# Nanobody design against a Corynebacterium nuruki DUF3263 domain-containing protein

Target sequence: MVDLTDRERAMLEFEHAWWHTEGAKEEEIRRRFGVEPVRYFQQLNRLIERPEAAAADPVLVRTLLARRDDA

Starting nanobody, numbered sequentially along the chain: QVQLQESGGGLVQAGGSLRLSCAASGRGFSRYSMGWFRKAPGKEREFVAAIMSSSGSIYYADSVKGRFAFSRDNAKNTVYLQMNSLKPEDTAVYYCVALRFASGPGYYVITFEYWGQGTQVTVSS

Folding the sequences together gives this model.
């Protein structure tokens, strides 16, 4: 089991922030993480499957997985 | 769910143009974020361009900005990538991708990720 990187921890923390618009979130993703929004969300989708992410932020990870599974 | 069919690839001389098309079949096309990625030999798959369904904003990789134009025709369930001023470095297999998101209070996450078969673009010098 491999610990989360600082970037991965930052992604989980970032998901707690509130945004007036999805466009504002997308622009901050580019600025903060240096990737386009599609790439960010692909990375997030892989990150929330890891036990280490669930350990670090269990409520967030459970919520995201539940939304993914309900869709 | 959704099936993607790319077309429009081929061989073109440097400085030339090509237009890629990606036709989507299935329901809910307007709910999908759509994009293009490319894979060149010896390189990792690279983001090219996409529209995010959440914001309606279109994003481009820096390497193609100003040369490539993404467009979407919801009536035809199709996205396009107009590629102008092509360079040998643009040589790759180009993949269409469709991303479905769950959204609502609090969180936004990919629920499904669909990829086309790819179409080869070769730019000769």

All structures and outcomes here were predicted by computation, not measured in an assay.

## CDR3 at the target's Arg67 and Phe41

Round 1 put valine in place of the binder's Ala102 and alanine in place of Ser103. Ala102 had rested against the target's Arg67, which Ser103 only grazed. According to the prediction, the variant bound far worse than its parent, the starting design, and was dropped. Val102 hardly reached Arg67, Ala103 had no stable contact, and the binder's Tyr107 lost the target's Leu60 and Thr63. A branched valine may have shifted the loop, though either mutation could have been responsible.

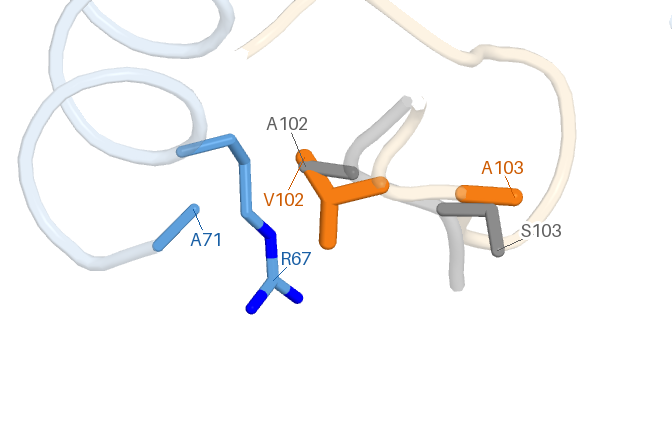
Valine in place of Ala102 and alanine in place of Ser103 near the target's Arg67 and Ala71, with old side chains gray, new ones orange and target residues blue. Throughout, dashed lines are the polar contacts of just the one model drawn; the text follows the consensus of the predictions, so the two can differ.

Round 2 tried lysine in place of the binder's Tyr108, which lay against the target's Phe41. Edited this way, the binder was expected to bind more strongly, and it became the parent. Lys108 kept the Phe41 contact and formed a salt bridge with the target's Glu22. Lysine probably suited the spot because its hydrocarbon stem could cover the ring while its charged tip reached the acid.

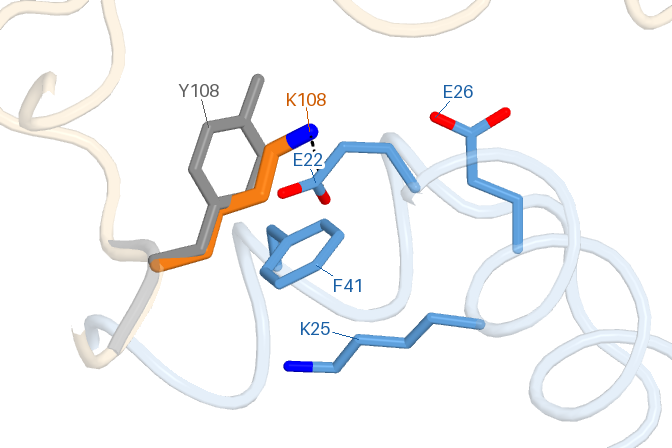
Lysine in place of Tyr108, with the target's Glu22, Lys25, Glu26 and Phe41.

Round 3 combined glycine in place of the binder's Pro105 with isoleucine in place of Val109. The proline's backbone had hydrogen-bonded to the target's Arg67, and the valine had touched Arg67 and Arg68. Predicted affinity turned out higher, and both mutations were carried forward. Ile109 kept both arginines and added the target's Leu44, Asn45 and Ile48. Gly105 only brushed Arg67, and the binder's Ser54 lost its hydrogen bond to the target's Glu26. Better filling of a largely nonpolar patch plausibly outweighed these losses, but neither mutation was tested alone.

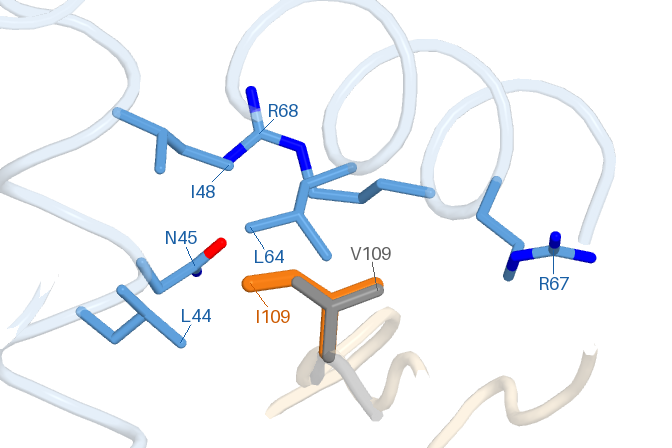
Isoleucine in place of Val109, with the target's Leu44, Asn45, Ile48, Leu64, Arg67 and Arg68.

## CDR2 and CDR3 around the target's Glu26 and Gln42

Round 4 placed glycine at the binder's Ser57, a CDR2 residue in marginal contact with the target's Glu26. In modelled binding, the variant was about on par with the parent, which stayed. Gly57 made no lasting contact, while the binder's Ser54 traded packing against the target's Glu22 for a hydrogen bond to it. The Ser57 side chain apparently contributed little.

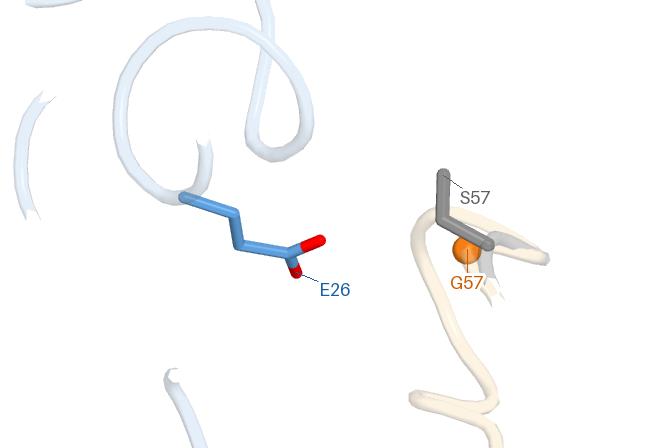
Glycine in place of Ser57, beside the target's Glu26.

Round 5 introduced aspartate in place of the binder's Gly106 and tyrosine in place of Glu113. The glycine had no regular partner, whereas the glutamate packed against and hydrogen-bonded to the target's Gln42. The predicted effect was strongly unfavorable, and the parent was kept. The variant could not be placed reliably on the target. Losing either the glycine's backbone freedom or the glutamate's hydrogen bond might have been the cause.

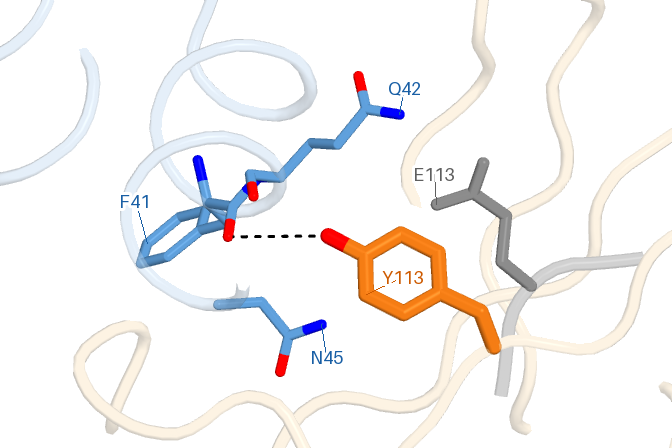
Tyrosine in place of Glu113, with the target's Phe41, Gln42 and Asn45.

Round 6 used arginine in place of the binder's Met52 and phenylalanine in place of Tyr59. Met52 had touched the target's Glu26, Pro37 and Phe41, while Tyr59 had hydrogen-bonded to Glu26 and lain against it, Arg30, Glu36 and Pro37. The prediction had this variant binding far worse than the parent, so it was discarded. No dependable bound structure emerged. The pair put a charge into a partly nonpolar site and removed a hydrogen-bonding hydroxyl, either of which could have hurt.

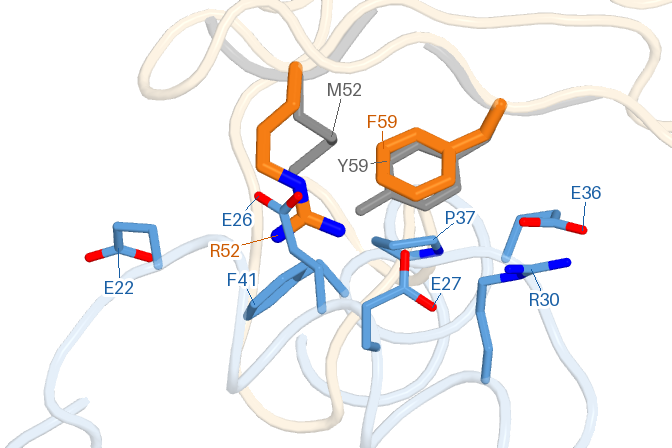
Arginine in place of Met52 and phenylalanine in place of Tyr59, overlaid on the parent's pose with the target's Glu22, Glu26, Glu27, Arg30, Glu36, Pro37 and Phe41.

Round 7 put aspartate in place of both Lys108 and Ile110 in the binder. The lysine had paired with the target's Glu22 and touched Phe41, and the isoleucine had sat against Phe41 and Gln42. So edited, the binder was expected to bind far less strongly, and neither mutation was kept. Its position on the target was uncertain. Short acidic side chains would likely repel Glu22 and cover Phe41 poorly.

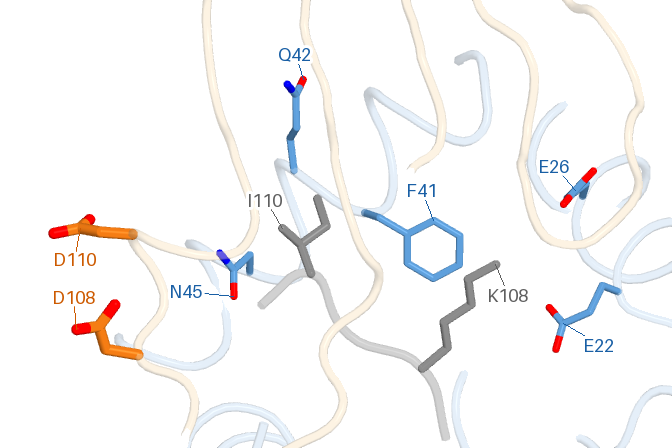
Aspartates in place of Lys108 and Ile110, overlaid on the parent's pose with the target's Glu22, Glu26, Phe41, Gln42 and Asn45.

Round 8 tested phenylalanine in place of the binder's Met52, which contacted the target's Glu26, Pro37 and Phe41, and lysine in place of Ser57, which skimmed Glu26. Computed affinity came out much lower, leaving the parent unchanged. The prediction gave no trustworthy binding arrangement. A rigid ring may not have fitted where flexible methionine did, although the added lysine could not be ruled out.

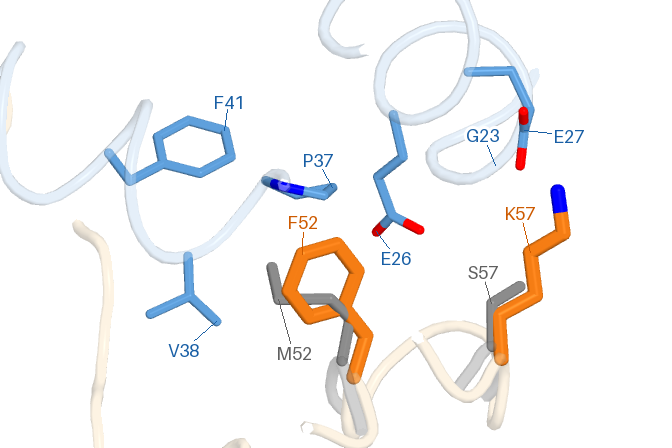
Phenylalanine in place of Met52 and lysine in place of Ser57, overlaid on the parent's pose with the target's Gly23, Glu26, Glu27, Pro37, Val38 and Phe41.

Round 9 paired phenylalanine in place of the binder's Leu99 with alanine in place of Ser103. Leu99 had rested on the target's Val38, and Ser103 had grazed Arg67. The variant was predicted to be roughly the parent's equal in binding and was not adopted. Phe99 touched the target's Val38 and Gln42, while Ala103 had no persistent contact. In the binder, Met52 gained contact with Val38 as Phe37 lost it, and Ser54 regained its bond to Glu26. These shifts may have balanced out. That Ala103 was tolerated here suggested the valine had been the problem in round 1.

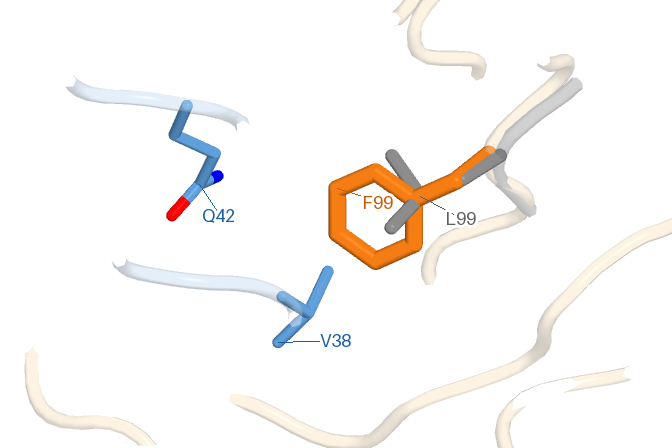
Phenylalanine in place of Leu99, with the target's Val38 and Gln42.

Round 10 brought in isoleucine in place of the binder's Ser55 and tryptophan in place of Phe112. Ser55 had hydrogen-bonded to the target's Glu26, and Phe112 had just reached Ala71. The computed effect was highly unfavorable, and the pair was set aside. The bound geometry could not be established. Isoleucine had no hydroxyl to offer Glu26, a plausible cause, but the bulkier tryptophan may also have mattered.

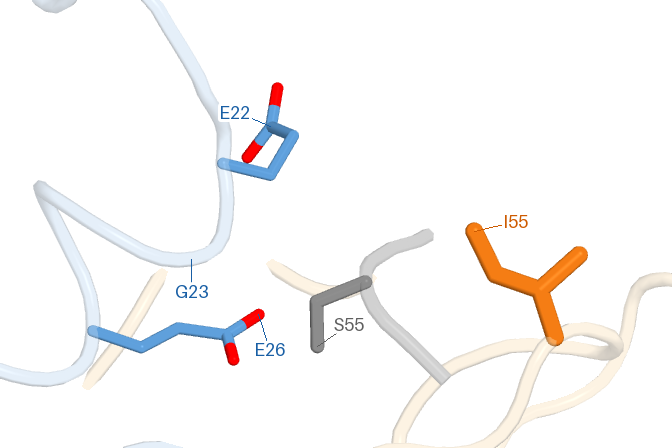
Isoleucine in place of Ser55, overlaid on the parent's pose with the target's Glu22, Gly23 and Glu26.

Round 11 made a single mutation, alanine in place of the binder's Ile110, which packed against the target's Phe41 and Gln42. According to the prediction, the variant bound far worse than the parent, which was retained. Ala110 touched only the target's Asn45. Elsewhere the binder's Ala50 and Met52 gained contact with the target's Val38, and Ser54 bonded to Glu26. These gains evidently could not replace isoleucine's nonpolar bulk over Phe41, a reading consistent with round 7.

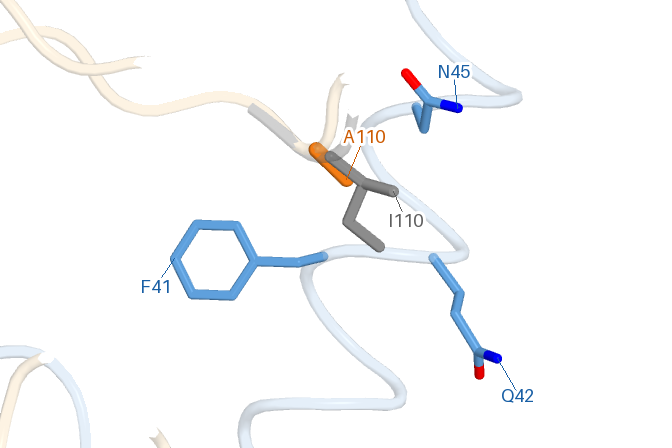
Alanine in place of Ile110, with the target's Phe41, Gln42 and Asn45.

Round 12 put asparagine in place of both Tyr59 and Gly105 in the binder. The tyrosine had spanned the target's Glu26, Arg30, Glu36 and Pro37, and the glycine had brushed Arg67. With these mutations the binder was expected to bind less strongly, and they went no further. Asn59 hydrogen-bonded to Arg30 and touched Glu36 but lost Glu26 and Pro37, while Asn105 still only brushed Arg67. The binder's Phe47 also lost the target's Val38. The smaller footprint at position 59 was the likelier cause.

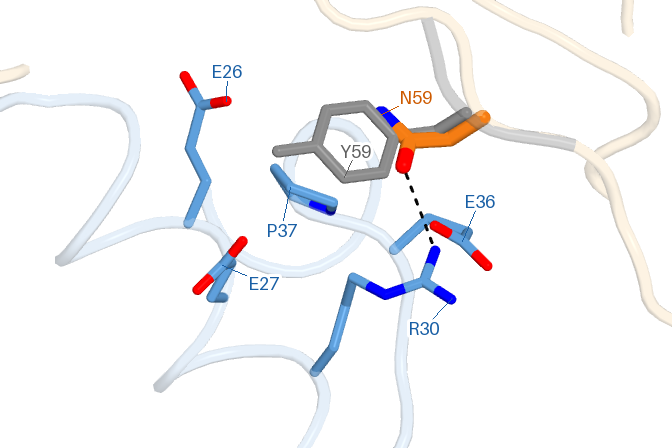
Asparagine in place of Tyr59, with the target's Glu26, Glu27, Arg30, Glu36 and Pro37.

## CDR3 near the target's C-terminus, and the central contacts

Round 13 tried serine in place of the binder's Thr111 and lysine in place of Phe112. Thr111 had touched the target's Arg68 and Ala71, and Phe112 had lain at the edge of Ala71. Predicted affinity turned out higher, and this variant became the parent. Ser111 kept only Arg68, and Lys112 had no consistent partner. The contacts did not explain the gain, nor show which mutation produced it.

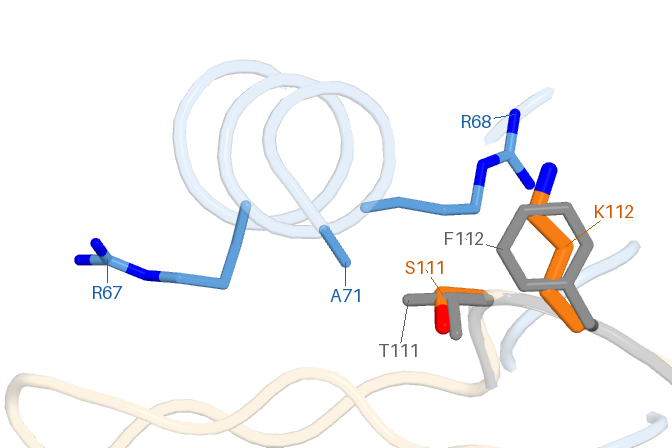
Serine in place of Thr111 and lysine in place of Phe112, with the target's Arg67, Arg68 and Ala71.

Round 14 combined glycine in place of the binder's Ala50 with isoleucine in place of Glu113. In this parent they made only faint contact with the target's Val38 and Gln42, respectively. Modelled binding was far inferior to the parent's, so both mutations were dropped. No reliable complex was obtained, and such faint contacts hardly accounted for that. Glycine may have loosened the strand, or position 113 may have needed its acid, which round 5 had also removed.

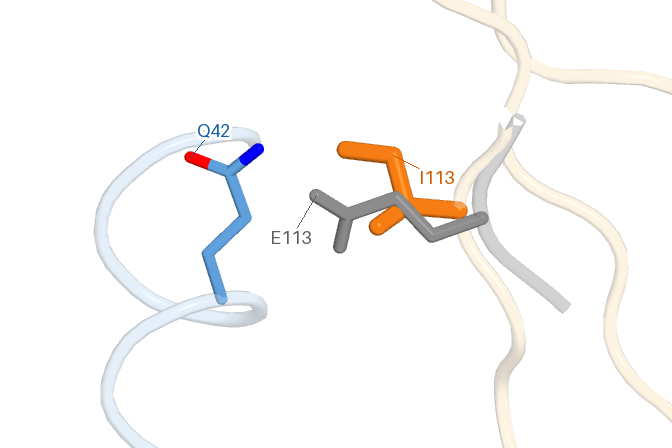
Isoleucine in place of Glu113, overlaid on the parent's pose with the target's Gln42.

Round 15 tested arginine in place of the binder's Phe101, whose ring lay against the target's Phe41. The predicted effect was strongly unfavorable, and the parent stood. The variant found no convincing position on the target. Exchanging an aromatic contact for a charged group probably disrupted the nonpolar center of the interface.

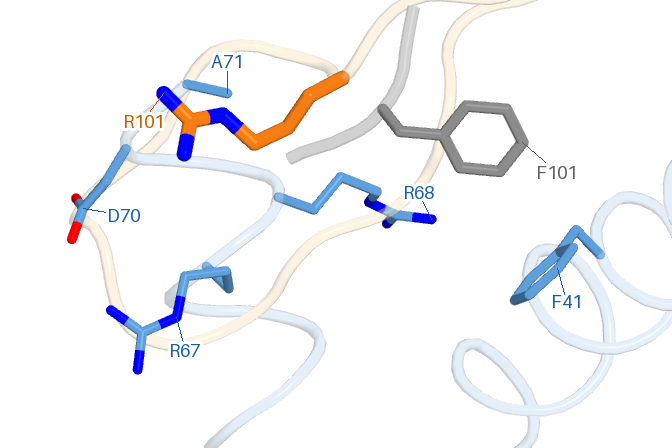
Arginine in place of Phe101, overlaid on the parent's pose with the target's Phe41, Arg67, Arg68, Asp70 and Ala71.

Round 16 put alanine in place of the binder's Met52 and tryptophan in place of Tyr59. Both old residues had touched the target's Glu26 and Pro37, with Met52 also reaching Phe41 and Tyr59 reaching Arg30 and Glu36. The variant was predicted to bind far worse than the parent and was not kept. Ala52 scarcely met Glu26, Trp59 retained only Pro37, and the hydrogen bonds to Glu26 from the binder's positions 55 and 59 were both gone. Alanine was probably too small for its site, and tryptophan could not supply the tyrosine's hydroxyl.

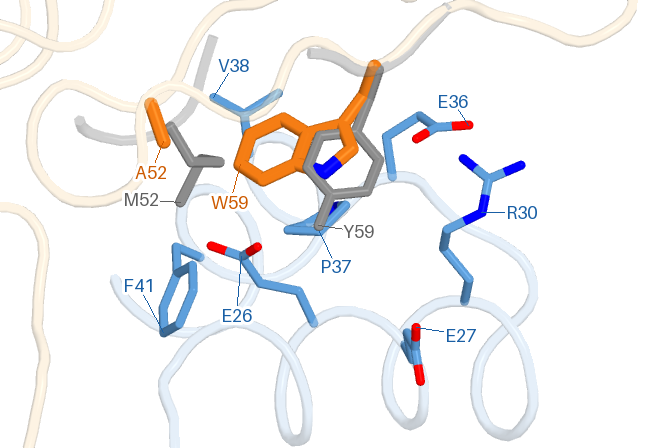
Alanine in place of Met52 and tryptophan in place of Tyr59, with the target's Glu26, Glu27, Arg30, Glu36, Pro37, Val38 and Phe41.

## The whole interface

The best design came from round 13 and carried Gly105, Lys108, Ile109, Ser111 and Lys112, all in CDR3. It was predicted to bind far better than the starting nanobody, with a confidently modelled interface.

Final sequence: QVQLQESGGGLVQAGGSLRLSCAASGRGFSRYSMGWFRKAPGKEREFVAAIMSSSGSIYYADSVKGRFAFSRDNAKNTVYLQMNSLKPEDTAVYYCVALRFASGGGYKIISKEYWGQGTQVTVSS

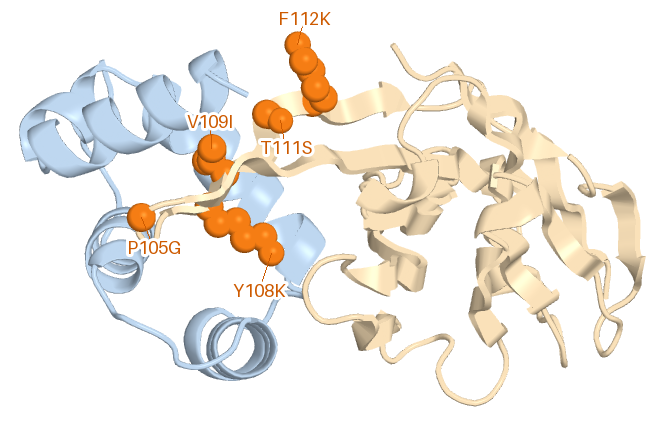
The final complex, with the target pale blue, the binder pale orange and side chains that differ from the start as orange spheres.

The predictions favored nonpolar cover over the target's Phe41, supplied by the binder's aromatic Phe101, bulky Ile110 and flexible Met52. They also favored lysine at binder position 108 to reach the target's Glu22, and probably isoleucine at 109 against Leu44, Asn45 and Ile48. The target's Glu26 appeared to want the hydroxyls of the binder's Ser55 and Tyr59, although these and Met52 were changed only in paired mutations. The binder's Phe37, Phe47 and Leu99 covered the target's Val38, and its Tyr107 covered Leu60, Thr63 and Leu64.

Binder positions 57, 99 and 103 tolerated some change. The predictions argued most directly against shrinking the binder's Ile110 or putting arginine at 101. With less certainty, they disfavored acids at 108 and 110, valine at 102, and replacing Met52, Ser55, Tyr59 or Glu113.